Mutations in a nanobody designed against SecA

The target was preprotein translocase subunit SecA from Bacillaceae, possibly a single domain of it, with the sequence: MFVVYFFENKNLLLTQLLRHVPSVGEDLKIKGRKGKVSSVTNVEEQKFHVQIVLETVKKTTLVSAADNSKKKKR

The starting nanobody, numbered sequentially along its chain, was: QVQLVESGGGLVQPGGSLRLSCAASRSISSMYEVGWYRQAPGKERESVASHNRDVGILYADSVKGRFTISRDNAKNTVYLQMNSLKPEDTAVYYCTTLRSNSVDYSWGQGTQVTVSS

The predicted pose of the binder on its target:
Amino acid sequence: MFVVYFFENKNLLLTQLLRHVPSVGEDLKIKGRKGKVSSVTNVEEQKFHVQIVLETVKKTTLVSAADNSKKKKR
Amino acid sequence: QVQLVESGGGLVQPGGSLRLSCAASRSISSMYEVGWYRQAPGKERESVASHNRDVGILYADSVKGRFTISRDNAKNTVYLQMNSLKPEDTAVYYCTTLRSNSVDYSWGQGTQVTVSS
């Protein structure tokens, strides 16, 4: 079993015990949000840090897309 | 940014016990994970025990049943009770913490544990 820490940038989303470490490019769902693995780092023999690019907010509010009141995705 | 100070190390005979303490400069109840690592001469650093908010308490296979991690949130202290010590447990033991808004662990300076006849 591996201890897998899922991050969005510096935000720790959750930790799981998994038989297999996710691969770069893999699609997955974390706390109900879709995302894709952008990097995998082995930080200790059985511990891995996995960076996730989560699905951005994509409502039918495209007309107001210029107003990103919830800052800081990139 | 979190300062961690370990204590309780020393020289002990095989089969003996030690209790390590780790005093934190910030509330440990707010930490996502607290834990203990060790490094013996010529070896890579390894996780010994951790208490993670999502998965709970984990131990290295080599210490299961002999070591116990605990914490006292009121005293901002993390403990490692080490029983049935063996020569292969000889190492510098480090207290660690991980905050939910950081990918980097905070580390103490370590305390030496030596198990020898």
């Amino acid at each position: 079993m591996f201890v897998v820490y899922f991050f969005e940038n510096k935000n720790l989303l959750l930790t799981q015990l998994l038989r297999h470490v996710p691969s770069v490019g893999e699609d997955l769902k974390i706390k109900g949000r879709k995302g894709k693995v952008s990097s995998v780092t082995n930080v200790e023999e059985q511990k891995f840090h996995v960076q996730i690019v989560l699905e951005t907010v994509k409502k039918t509010t495209l007309v107001s897309a210029a107003d990103n009141s919830k800052k800081k995705k990139r | 940014q979190v300062q961690l100070v370990e204590s309780g190390g020393g020289l002990v005979q095989p089969g003996g016990s030690l209790r390590l303490s780790c005093a934190a400069s910030r509330s440990i109840s707010s930490m996502y994970e607290v834990g203990w690592y060790r490094q013996a001469p010529g070896k890579e650093r390894e996780s010994v025990a951790s208490h993670n908010r999502d998965v709970g308490i984990l131990y290295a296979d080599s210490v299961k049943g002999r070591f116990t991690i605990s914490r006292d949130n009121a005293k901002n202290t993390v403990y490692l009770q080490m029983n049935s010590l063996k020569p292969e447990d000889t190492a510098v033991y480090y207290c660690t913490t991980l905050r939910s808004n950081s990918v980097d662990y905070s580390w103490g300076q370590g305390t030496q544990v030596t198990v020898s006849s």

All structures and effects on binding described here were predicted computationally rather than measured.

Round 1 tested Y32E in the binder's CDR1, where the tyrosine packed against target L12 and hydrogen-bonded to T15, including its backbone. Predicted affinity decreased sharply, and the variant could not be placed reliably on the target. A charged glutamate was probably a poor substitute for an aromatic ring on this leucine-rich strand.

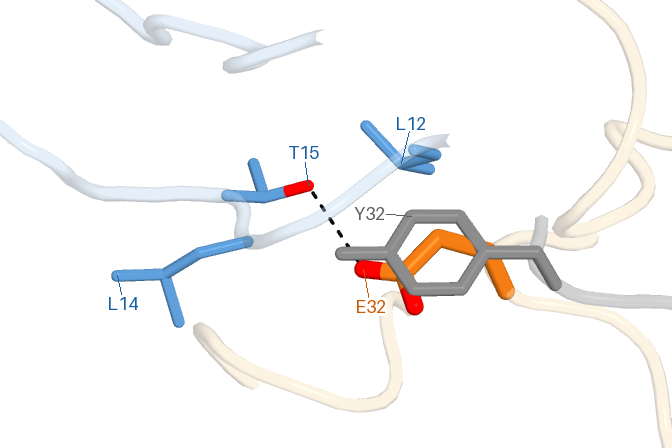
Y32E near target L12, L14 and T15, with the old side chain in gray, the new one in orange and target residues in blue. Here and below, any dashes link polar atoms that lie close in one sampled model; some don't hold up in repeat predictions, and the text doesn't count them.

Round 2 combined L98T and S102D in CDR3. L98 rested against target Y5, and S102 made a backbone-to-backbone hydrogen bond with target K10. The pair was predicted to impair binding severely, and no dependable binding mode emerged. Shortening the leucine may have removed useful nonpolar contact, although the new negative charge could also have been responsible.

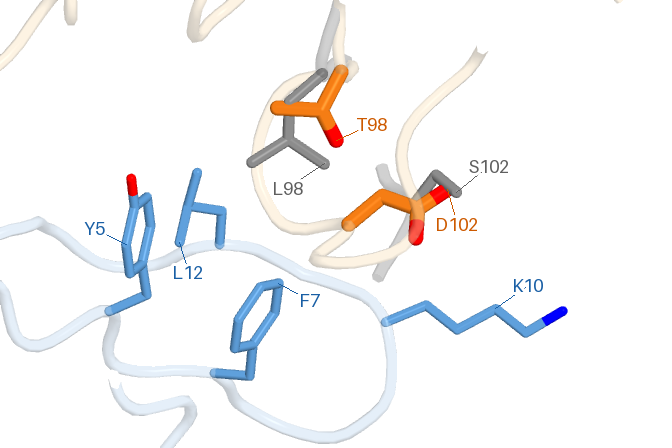
L98T and S102D, superimposed on the parent's pose, with target Y5, F7, K10 and L12.

In round 3, S50W in CDR2 was paired with S100L in CDR3. S50 only grazed target K47, while the backbone of S100 hydrogen-bonded to that of target L12. Predicted affinity decreased. W50 lay against K47 and L100 against L12, but the backbone bond was gone. The binder's Y37 and S47 gained hydrogen bonds to target E44, and its V103 reached target K10. These additions apparently did not make up for the lost strand pairing or the strain of fitting larger side chains.

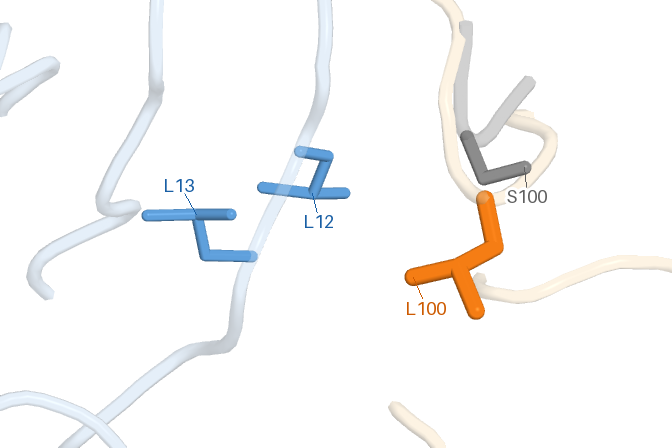
S100L with target L12 and L13.

Round 4 introduced Y105I in CDR3, replacing a tyrosine that hydrogen-bonded to target Y5. Predicted affinity was essentially unchanged, and the parent sequence was kept. I105 made no persistent contact with the target, suggesting that the tyrosine's bond had contributed little.

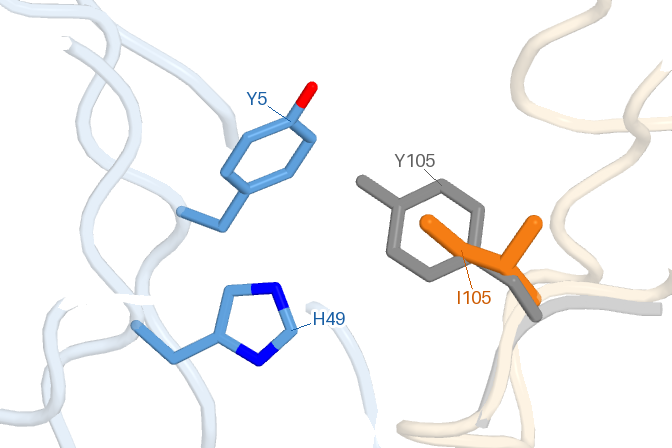
Y105I with target Y5 and H49.

Round 5 changed the same Y5-bonded tyrosine through Y105Q and added R99G at a CDR3 position with no lasting target contact. Together they were predicted to impair binding. Neither new residue engaged the target steadily, though binder Y37 gained a hydrogen bond to target E44. Since Y105I had been tolerated, losing the Y5 bond was an unlikely explanation. Glycine may have loosened the loop, or glutamine may have suited position 105 poorly.

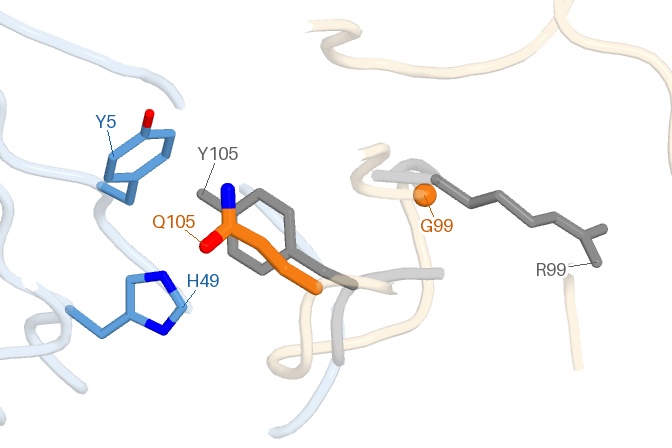
R99G and Y105Q with target Y5 and H49.

Round 6 brought S102N and V103P into CDR3, where S102 paired with the backbone of target K10 and V103 lay against target F7. Predicted affinity increased, and this variant became the parent sequence. N102 preserved the backbone bond, while P103 contacted K10 as well as F7. Proline restricts the backbone and may have held the loop in a suitable shape, but the two mutations were not tested separately.

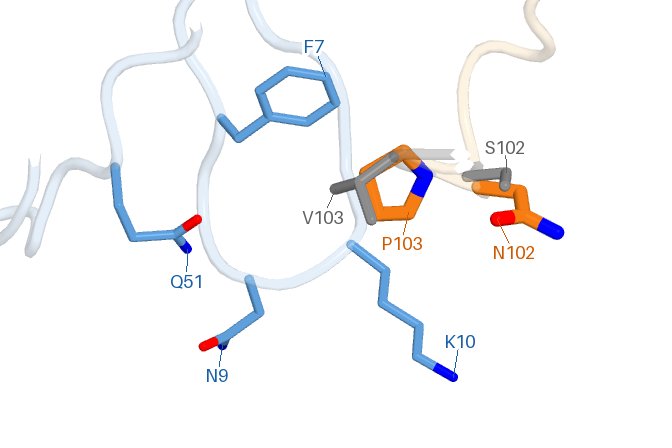
S102N and V103P with target F7, N9, K10 and Q51.

Y32F and L98Y were applied to this new parent in round 7. Y32 packed against target L12 and T15 and hydrogen-bonded to T15, and L98 touched target Y5. A large decrease in predicted affinity followed. F32 sat against L12 and L14 but, lacking a hydroxyl, formed no bond to T15. Y98 contacted target F7 and L12 instead of Y5. Either the missing polar anchor or the displaced CDR3 contact could have accounted for the loss.

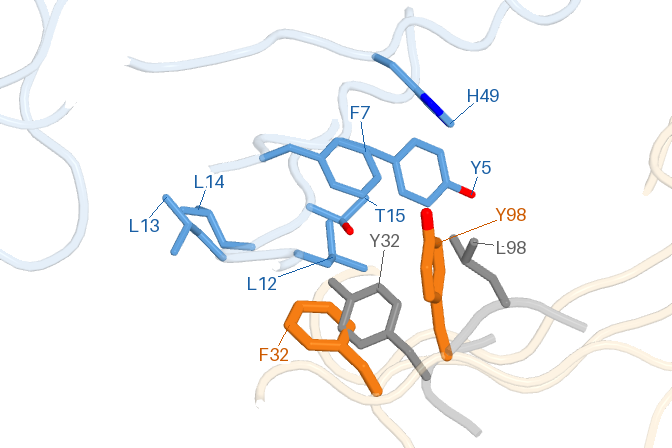
Y32F and L98Y with target Y5, F7, L12, L14 and T15.

Round 8 tested L58N in CDR2 with N101D in CDR3. L58 covered target V3 and L17, whereas N101 merely brushed target K10 and N11. The combination was predicted to impair binding strongly. N58 retained only a faint contact with L17, and D101 stayed as peripheral as the asparagine, with no salt bridge to K10. Placing a polar amide on a hydrophobic patch seemed the likelier cause, though it was not isolated.

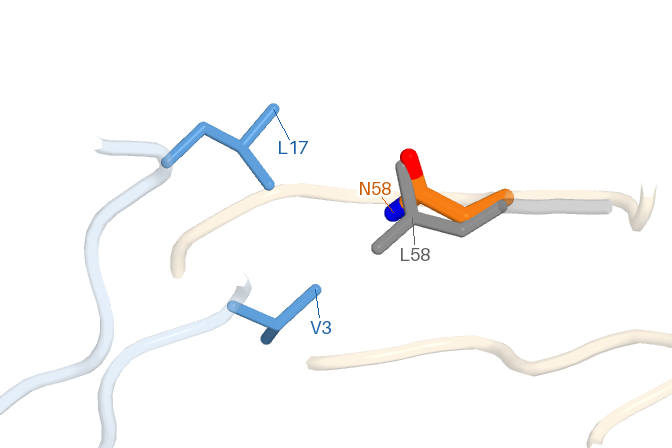
L58N with target V3 and L17.

Round 9 made the single mutation Y105M. In the current parent, Y105 lay against target H49 and hydrogen-bonded to it. The mutation was predicted to improve binding and was carried into the parent sequence. M105 had no stable target contact, and the salt bridge from binder E33 to target K47 disappeared, so the contacts did not explain the gain. An indirect effect on CDR3 conformation was possible.

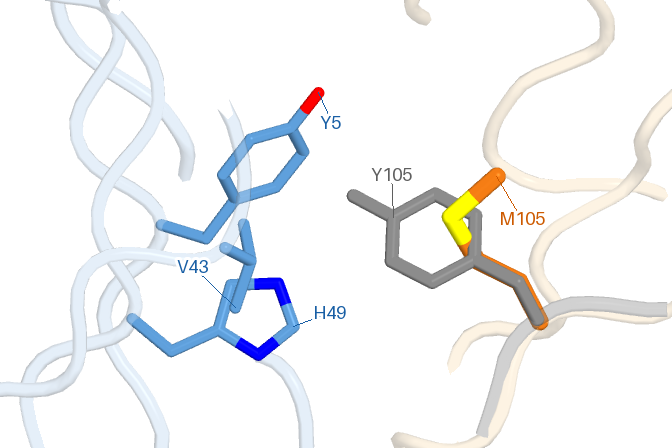
Y105M with target Y5, V43 and H49.

In round 10, P103L replaced the proline that rested on target F7 and K10. Predicted affinity decreased markedly. L103 touched the same residues, while framework S47 of the binder no longer packed against target E44. Because the local partners were unchanged, the site appeared to favor a compact, conformationally restricted residue over a longer hydrophobic one.

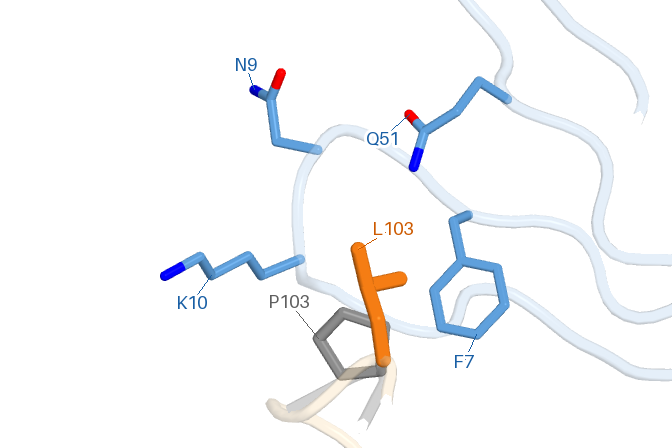
P103L with target F7, N9, K10 and Q51.

Round 11 joined E33A in CDR1 with S50T in CDR2. E33 both packed against and hydrogen-bonded to target Y5, and S50 lay at the edge of contact with target K47. Predicted affinity fell steeply, and the modelled placement of the binder became uncertain. Alanine could not supply the glutamate's polar interactions, which was a plausible cause, but crowding by the branched threonine could not be excluded.

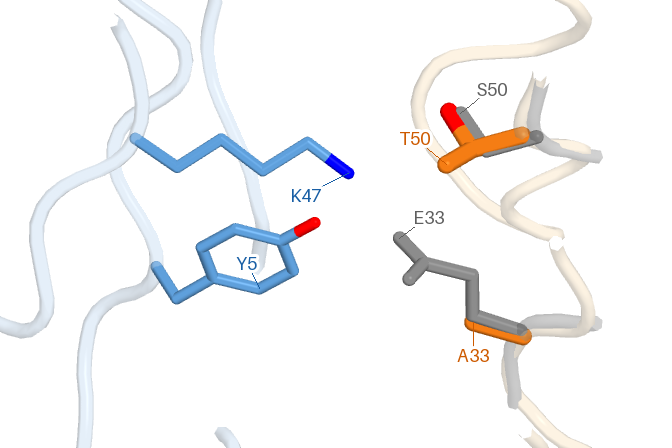
E33A and S50T, overlaid on the parent's pose, with target Y5 and K47.

Round 12 examined L58F, at the leucine bridging target V3 and L17. This mutation alone was predicted to impair binding greatly. F58 kept V3 but left L17 for target Q46 and K47, and the salt bridge between binder E33 and K47 returned. Like N58, it failed to pack against L17, suggesting that this patch required the shape of leucine as well as its hydrophobicity.

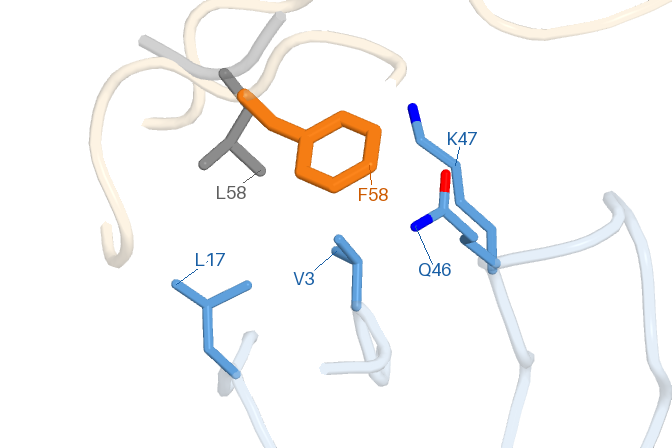
L58F with target V3, L17, Q46 and K47.

D54S in CDR2 was the mutation in round 13. The aspartate contacted target L14 and T15 and hydrogen-bonded to the T15 backbone. The result was a decrease in predicted affinity. S54 maintained the T15 interactions but did not reach L14, while binder L98 picked up target L12. The smaller, neutral side chain may have offered less surface or weaker attraction to this lysine-rich target.

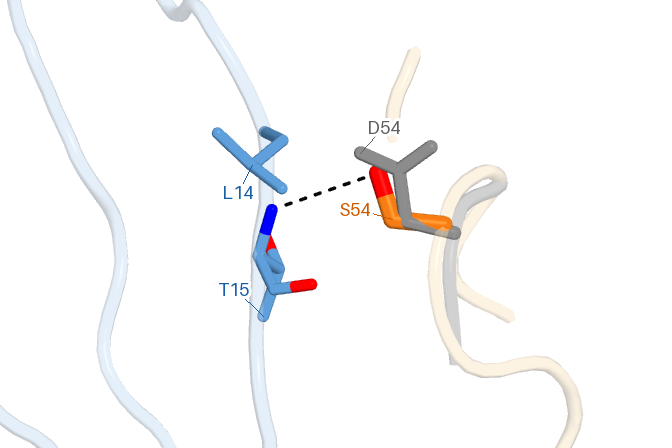
D54S with target L14 and T15.

Round 14 paired Y32F with N52T in CDR2. Y32 and N52 each packed against and hydrogen-bonded to target T15, and Y32 also touched target L12. Binding was predicted to be substantially impaired. F32 contacted L12, L14 and T15, and T52 still touched T15, but neither hydrogen-bonded to it. Binder D54 lost its packing against L14 and T15, and binder S47 its packing against target E44, although the E33 salt bridge to K47 and the L98 contact with L12 appeared. The pattern suggested that nonpolar contact could not replace hydrogen bonding around T15, without showing which mutation mattered more.

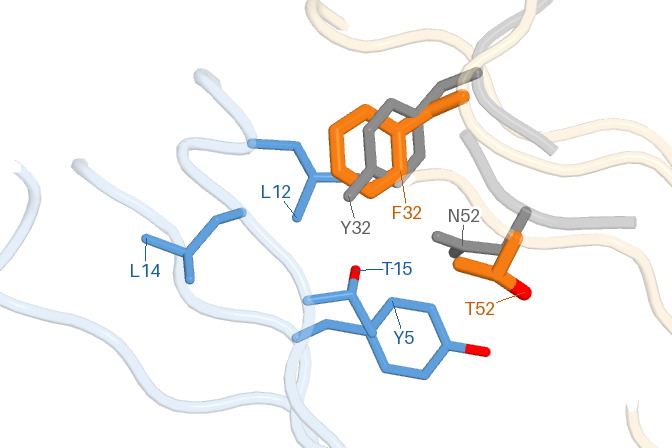
Y32F and N52T with target Y5, L12, L14 and T15.

Round 15 combined Y32W with the reversion N102S. Y32 was anchored on target L12 and T15, with hydrogen bonds to the latter, and N102 paired with the backbone of target K10. Predicted affinity increased, and both mutations entered the parent sequence. W32 spread across target L12, L13 and L14 and still hydrogen-bonded to T15, while S102 kept the K10 pairing. Binder E33 regained its salt bridge to target K47 and L98 reached L12, whereas D54 lost L14 and L58 lost target V3. Tryptophan offers a broad ring and, unlike phenylalanine, a hydrogen-bond donor, which may have suited this strand. Its effect was not separated from that of the reversion.

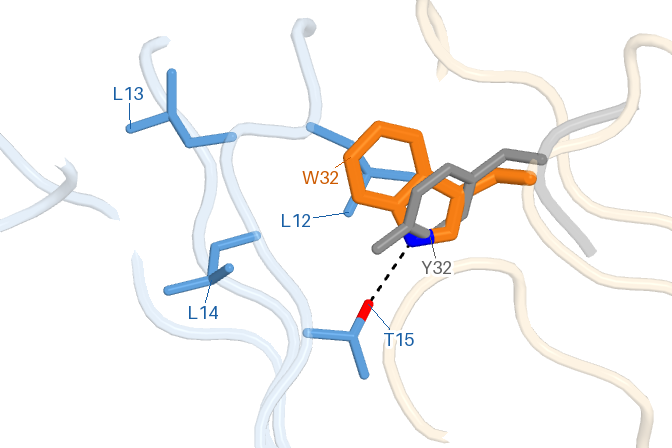
Y32W with target L12, L13, L14 and T15.

Round 16 introduced S100I and P103R. S100 formed a backbone hydrogen bond with target L12, and P103 sat against target F7 and K10. Predicted affinity dropped considerably. I100 preserved the backbone bond, but R103 left F7 and contacted target N9 and K10. Losing the proline and putting a positive charge beside a lysine could both have been unfavorable, as could the added bulk at position 100.

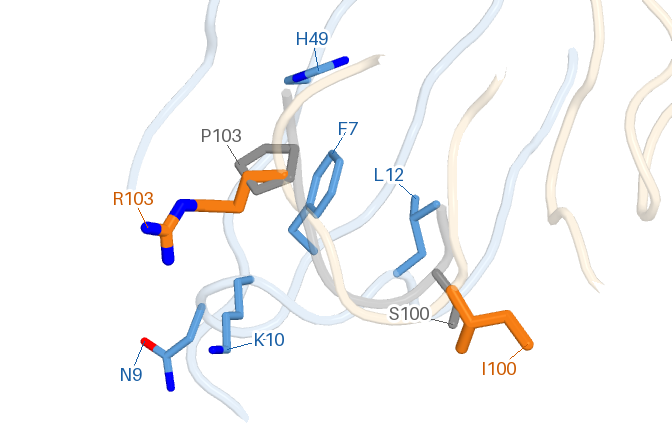
S100I and P103R with target F7, N9, K10, L12 and H49.

In round 17, L98S accompanied S102A. L98 now packed against target Y5 and L12, and S102 was paired with the K10 backbone. These mutations were predicted to impair binding severely, leaving no well-defined complex. Alanine can in principle make the same backbone bond, so loss of the leucine's hydrophobic contact seemed the more likely cause. As in round 2, however, both positions had changed together.

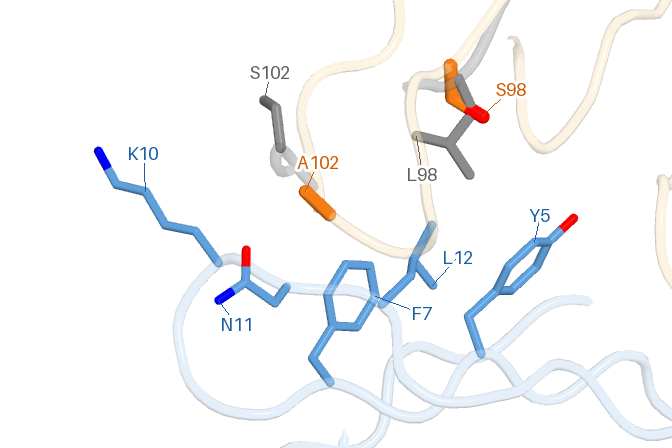
L98S and S102A, placed on the parent's pose, with target Y5, F7, K10, N11 and L12.

The best design was the variant from round 15, which differed from the start by Y32W, V103P and Y105M. Its predicted affinity was much higher than that of the starting nanobody, and its interface was modelled with confidence. Its sequence was: QVQLVESGGGLVQPGGSLRLSCAASRSISSMWEVGWYRQAPGKERESVASHNRDVGILYADSVKGRFTISRDNAKNTVYLQMNSLKPEDTAVYYCTTLRSNSPDMSWGQGTQVTVSS

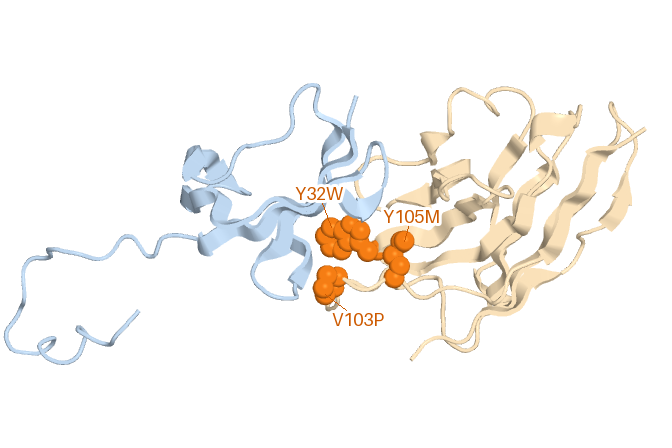
The whole final complex, with the target in pale blue, the binder in pale orange and side chains that differ from the start as orange spheres.

Overall, the predictions favored a binder that covered the target's hydrophobic strand residues while satisfying nearby polar groups. At binder position 32 they favored an aromatic residue able to hydrogen-bond, with tryptophan spanning target L12 to L14 and joining N52 and D54 in bonding to T15. Leucine was preferred at position 58, against target L17, and at position 98, against target Y5 and L12. In CDR3, S100 and S102 paired with the backbone of target L12 and K10, and a compact proline at 103 suited target F7. Binder E33 supplied an acidic partner for target Y5 and K47. Binder V55, on target T15 to L17, and framework Y37 and S47, on target E44 and K47, completed the interface but were never mutated. Methionine was favored at position 105 despite making no steady contact.

The predictions argued most directly against glutamate at 32, phenylalanine at 58, serine at 54 and leucine at 103, each tested alone. With less certainty, because the mutations came in pairs, they also disfavored giving up hydrogen bonds to target T15, placing small polar residues at 58 or 98, removing the acid at 33, enlarging positions 50 or 100, and putting arginine at 103.